Engineer: The target is the UPF0223 protein LMHCC_1569 from Listeria monocytogenes serotype 4a.

Target sequence: MEYSYPLNPDWTTEEMTIVVQFLEAIERAYEKGIDTQELKDKYRAFKHVVPAKGEEKRIGIDFEKASGYSAYKVMQLVKNATTSKIKMQP

Starting minibinder, 87 residues: SSNPEDDAADEKKFLAEIKETIKISMARIAAQAKDDSLSPKDKLRRMKRARKIKVQIMEVKYNKLLKGKSPAFKKRMKKIFKKLLKQ

Predicted structure:
């Protein structure tokens, strides 16, 4: 499975790393699952880098096209989560 | 295009960012190697992925640095960047 992350050239190294870590959290949610609070914390950091909803949507669409993983669906599950772990199902 | 003072400042910023990118990648790889929750196969897969992400970040920054620069600047930076990729 080989794909590139949707990175904005104007981001600093720290900002790129924050975005990558969020997208890796989305991958983990599909693969073996991820701690709910860890995912929330990574999303919060991501939103500080990408506060605009339009850019967030574009990154999510681009990432899903590349990986098959939907950040949108994962975050919808997190919204209603009462469990300690997020694991996406088929 | 830019003047030589802007080129020097851009190059200095680029090199600092590459150093930080490499440092972060090394820290991530070390953390994955120590993660007892991962099988050896999963450790290897994640470490390989971290190196590829490092290269992607470096390439994004390199392409931004070169935008609008002279052929001479690009030729010199290509040699430097090739060496940085080996780290």
């Amino acid at each position: 499975m080989e794909y590139s992350y949707p990175l904005n050239p104007d981001w600093t190294t720290e900002e790129m790393t924050i975005v990558v870590q969020f997208l890796e959290a989305i991958e983990r949610a599909y693969e073996k699952g991820i701690d709910t609070q860890e995912l929330k914390d990574k999303y919060r950091a991501f939103k500080h880098v990408v506060p605009a909803k339009g850019e967030e949507k574009r990154i999510g669409i681009d990432f899903e096209k590349a990986s098959g993983y939907s950040a949108y669906k994962v975050m919808q599950l997190v919204k209603n989560a009462t469990t300690s772990k997020i694991k996406m199902q088929p | 295009s830019s003047n030589p003072e802007d080129d020097a400042a851009d190059e200095k910023k680029f090199l600092a960012e590459i150093k930080e990118t490499i440092k972060i990648s090394m820290a991530r790889i070390a953390a994955q190697a120590k993660d007892d929750s991962l099988s050896p196969k999963d450790k290897l897969r994640r470490m390989k992925r971290a190196r590829k992400i490092k290269v992607q970040i470096m390439e994004v920054k390199y392409n931004k640095l070169l935008k609008g620069k002279s052929p001479a600047f690009k030729k010199r930076m290509k040699k430097i960047f090739k060496k940085l990729l080996k780290q």

Where is the site?

Analyst: It spans the target's N-terminal loop, M1 to T12, and helical residues including T13, M16, V20, E24 and E27. Binder helices 1 and 2 face it. All structures and outcomes here are computed estimates, plausible but unmeasured.

Engineer: Binder Q56, on helix 2, touches target S4, Y5 and L7 and hydrogen-bonds to Y5's backbone. How does Q56N affect binding strength?

Analyst: Predicted strength falls sharply, so the start remains the running best. Asparagine keeps S4 and the hydrogen bond but loses the Y5 and L7 packing, and polar links to target D10, W11 and T13 disappear. Its shorter reach may unsettle this particular design.

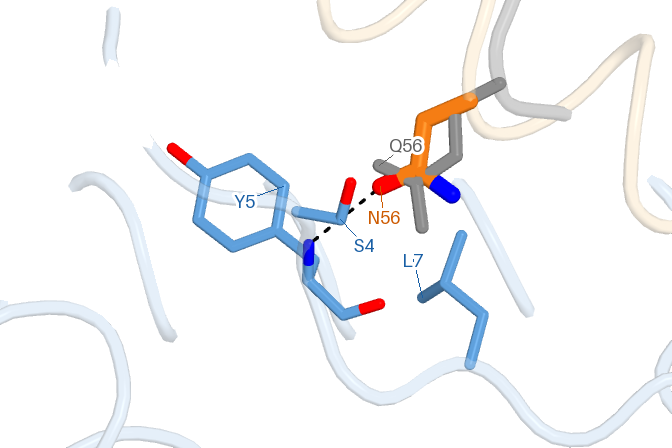
Q56N beside target S4, Y5 and L7, with the old side chain gray, the new orange and the target blue. Throughout, dashed lines are the polar contacts of just the one model drawn; the discussion ignores those that don't recur across predictions.

Engineer: On helix 2, K41 has no lasting target contact, while K52 salt-bridges target E2. Verdict on K41E with K52L?

Analyst: Predicted neutral, and neither is kept. Leucine still rests against E2, which suggests the charge pairing is dispensable.

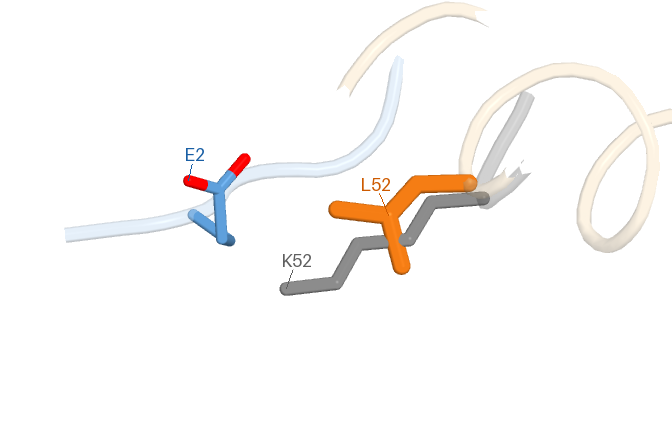
K52L beside target E2.

Engineer: I53, on helix 2, lies against target Y5 and V20. Does I53V improve affinity?

Analyst: Yes, predicted affinity improves, and this candidate becomes the running best. Valine touches the same residues, so the contacts don't explain the gain. A smaller branched hydrophobe may simply fit more comfortably.

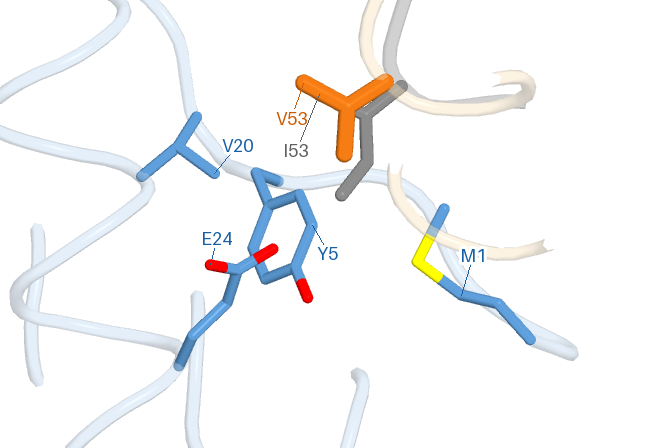
I53V among target M1, Y5, V20 and E24.

Engineer: R49, on helix 2, salt-bridges target E27 and E31. After R49M, how well does the binder bind?

Analyst: The prediction is about as well as before, and arginine stays. Uncharged methionine only grazes target Y5, E24 and E27, so those bridges seem to add little net benefit.

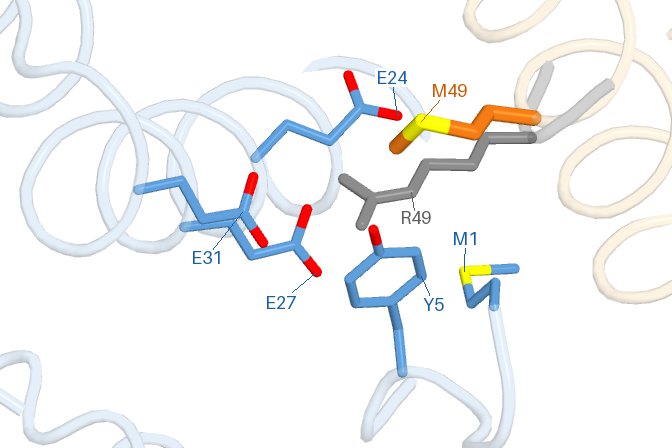
R49M near target Y5, E24, E27 and E31.

Engineer: K61, on helix 2, touches target T13 and M16 and hydrogen-bonds to the backbone of target W11. What is the impact of K61H?

Analyst: Computed binding strength increases, making this the running best. Histidine keeps M16 and trades the W11 bond for one to T13. Binder E17 also gains hydrogen bonds to T13, and binder V60 reaches target L7. The compact polar ring may seat both helices better.

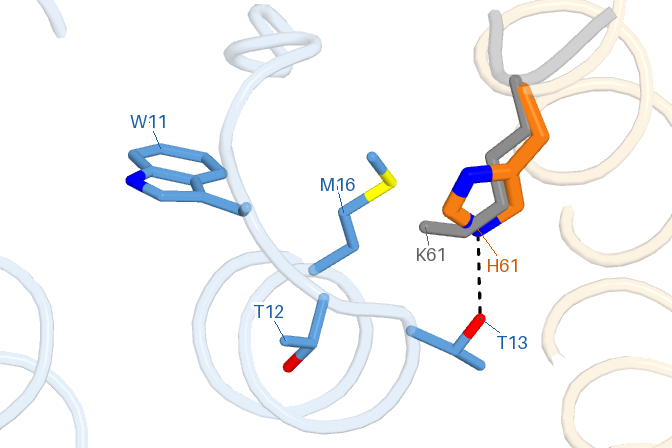
K61H beside target W11, T12, T13 and M16.

Engineer: E20, on helix 1, touches target T13, and binder Q56 retains its original contacts. Verdict on E20L with Q56N?

Analyst: Neutral in the prediction, so both are left behind. Leucine touches target T13 and E14, while asparagine again gives up packing with target Y5 and L7. Either leucine compensates or the running best now tolerates asparagine; this pair cannot tell us which.

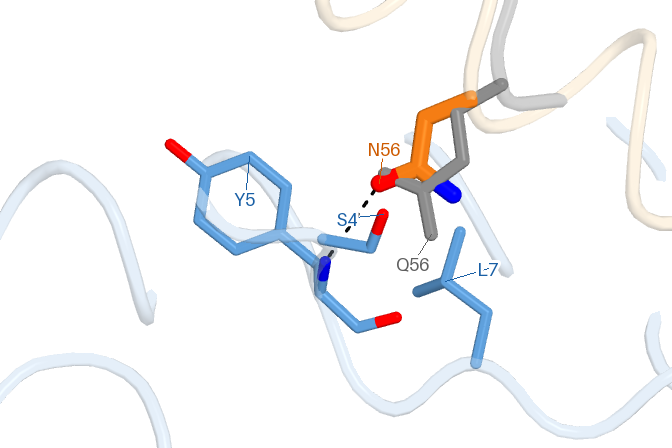
Q56N beside target S4, Y5 and L7.

Engineer: K64, on helix 2, rests against target P9, hydrogen-bonds to its backbone and salt-bridges target D10. Does K64L improve affinity?

Analyst: No, modelled affinity is steady, and lysine stays. Leucine keeps only the P9 packing, while binder I24 meets target T13. Nonpolar contact may offset the lost polar links.

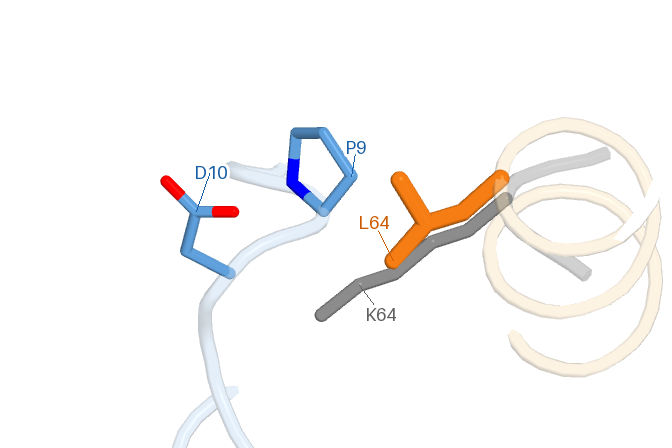
K64L beside target P9 and D10.

Engineer: Binder E20 still meets target T13, and Q56 the target's S4, Y5 and L7. How well does a candidate with E20T and Q56M bind?

Analyst: It is expected to bind about as well, and is not carried forward. Threonine keeps T13. Methionine touches S4 and Y5 but loses L7 and the backbone hydrogen bond, which therefore looks dispensable in this combination.

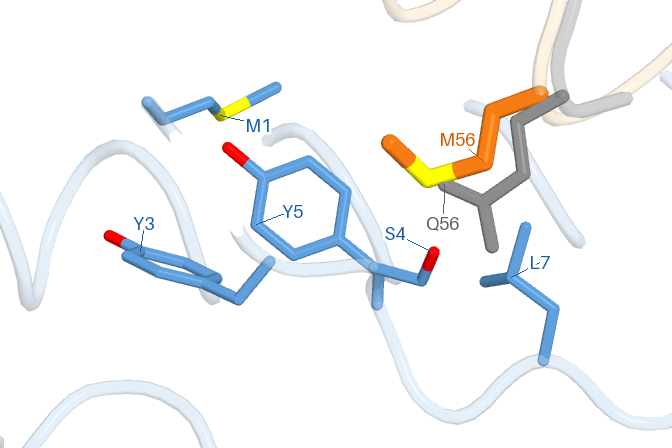
Q56M among target M1, Y3, S4, Y5 and L7.

Engineer: Binder R28, on helix 1, salt-bridges target E24. Identify the impact of R28H.

Analyst: Predicted binding strength decreases slightly, so arginine stays. Histidine merely brushes E24, probably because it is shorter and mostly uncharged.

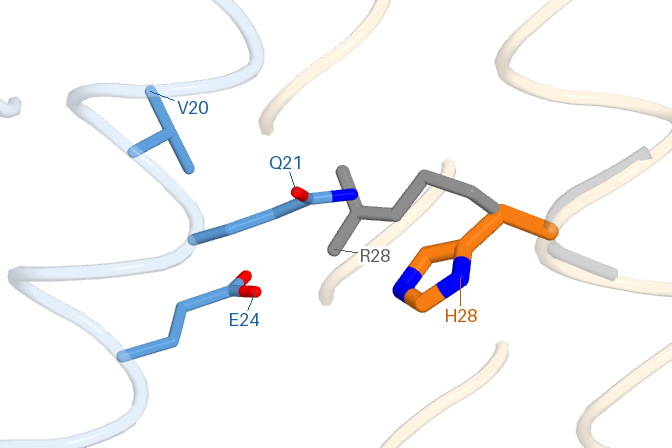
R28H near target V20, Q21 and E24.

Engineer: E17, on helix 1, hydrogen-bonds to target T13 through both side chain and backbone. Verdict on E17L?

Analyst: Predicted neutral, and not kept. Leucine preserves only the bond from its own backbone, and some packing with target Y5 and L7 is lost elsewhere. The glutamate's side-chain bonds appear optional.

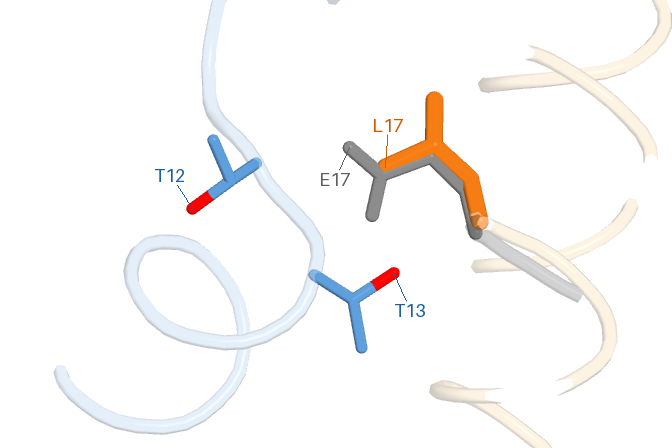
E17L beside target T12 and T13.

Engineer: R45, on helix 2, only skims target E31. Does R45K improve affinity?

Analyst: No, computed affinity holds steady, and the running best is unchanged. Lysine keeps the positive charge and the same marginal contact, so presumably little changes for the target.

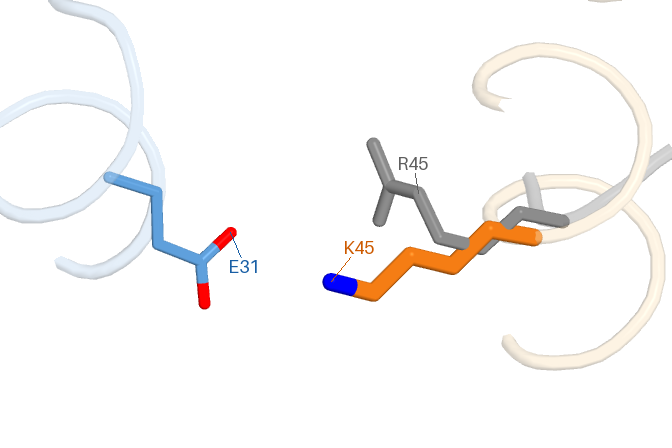
R45K near target E31.

Engineer: Binder Q32, on helix 1, has no stable target partner, while Q56 lies along target S4, Y5 and L7. After Q32A with Q56N, how is binding?

Analyst: Slightly better, by prediction, and both mutations enter the running best. Alanine has no stable partner either. Asparagine keeps S4 and the Y5 backbone bond, while binder V53 loses target Y5. The contacts don't explain the gain. Alanine may stabilize the helix, but neither mutation can take the credit alone.

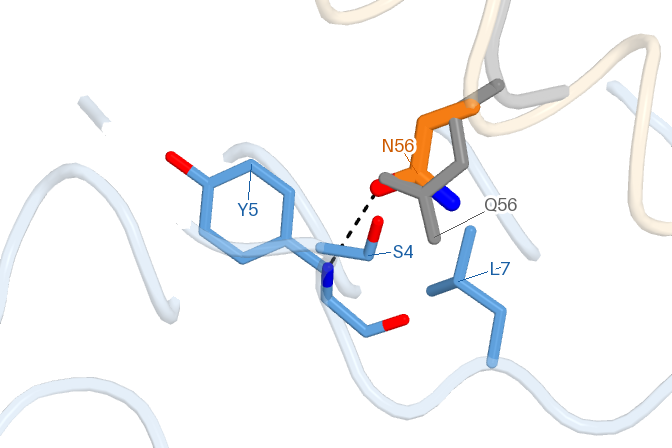
Q56N beside target S4, Y5 and L7.

Engineer: Binder K52 now hydrogen-bonds to the backbone of target M1. What does K52E do to binding strength?

Analyst: Predicted strength is essentially unaffected, and lysine stays. Glutamate also bonds to M1's backbone and leans against that residue, as do binder R49 and N56. As with leucine earlier, charge here seems unimportant.

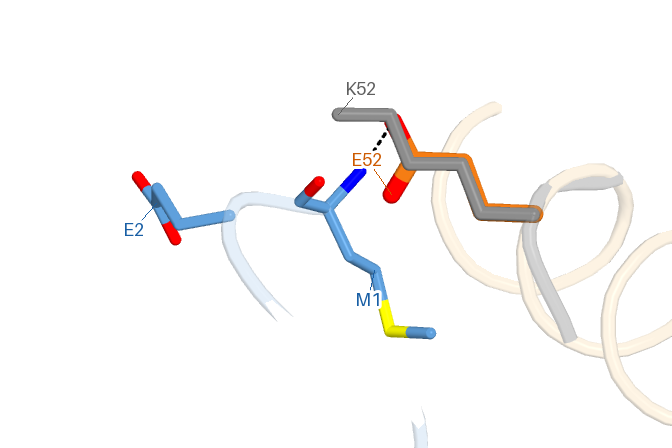
K52E beside target M1 and E2.

Engineer: Binder E17 bonds to target T13, and K64 to target P9 and D10. Verdict on E17D with K64H?

Analyst: Detrimental in the prediction, so neither is kept. Histidine retains only P9 packing, aspartate hardly reaches T13, and binder T21 loses its T13 hydrogen bond. Leucine is tolerated at either position, so the wider loss of bonding around T13 is a plausible cause, though neither mutation is isolated.

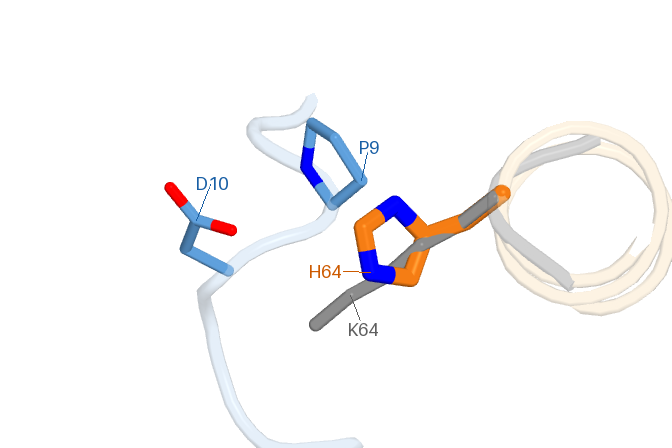
K64H beside target P9 and D10.

Engineer: On helix 2, V53 sits against target V20, and I57 against target M16. Does V53R with I57N improve affinity?

Analyst: No, predicted affinity drops steeply, and the pair is discarded. The binder can no longer be placed reliably, so new contacts are unknown. Putting charged and polar groups against a hydrophobic patch probably disrupts it, but the blame cannot be divided.

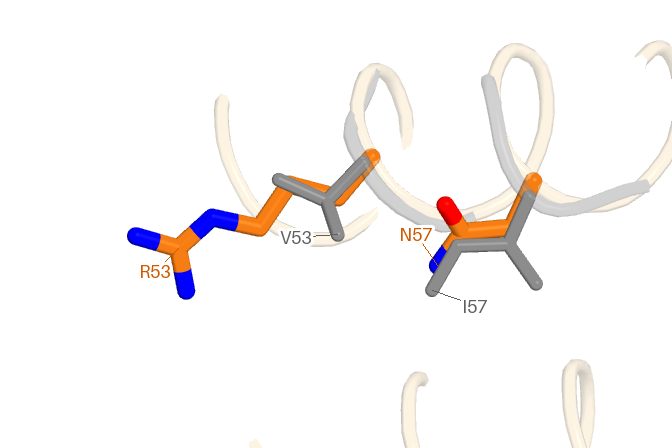
V53R and I57N, with the old binder laid onto the new pose and no target residue near enough to draw.

Engineer: Which candidate is best overall?

Analyst: The one carrying Q32A, I53V, Q56N and K61H. It is predicted to bind far better than the start, with a confidently modelled interface.

Its sequence: SSNPEDDAADEKKFLAEIKETIKISMARIAAAAKDDSLSPKDKLRRMKRARKVKVNIMEVHYNKLLKGKSPAFKKRMKKIFKKLLKQ

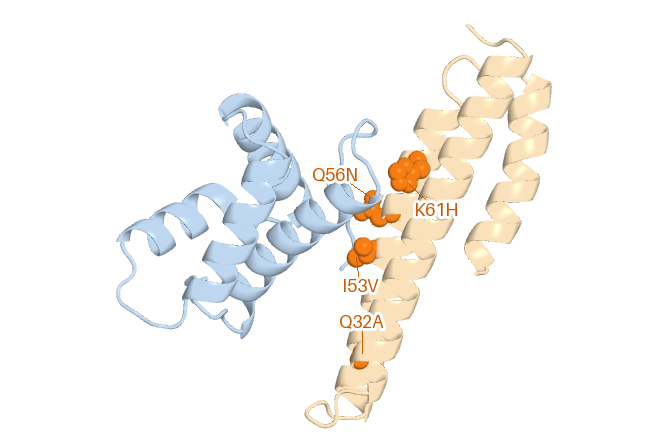
The final complex, with the target pale blue, the binder pale orange and side chains that differ from the start as orange spheres.

Engineer: What does this target want from a binder?

Analyst: The predictions favor a hydrophobic strip on helix 2: V53 against target V20, I57 against target M16, and V60 against target L7, P9 and M16. Valine is preferred to isoleucine at 53. Beside this strip, they favor hydrogen bonds to target T13 from binder H61, T21 and the backbone at 17, and mildly favor binder R28 opposite target E24.

Binder position 56 meets the target's loop and depends on context: asparagine is costly in the start but acceptable in later combinations. Positions 45, 49, 52 and 64 tolerate some substitution, and several salt bridges there seem expendable. The predictions argue against making 53 and 57 charged and polar together, and against pairing D17 with H64, which loosens the modelled hold on target T13.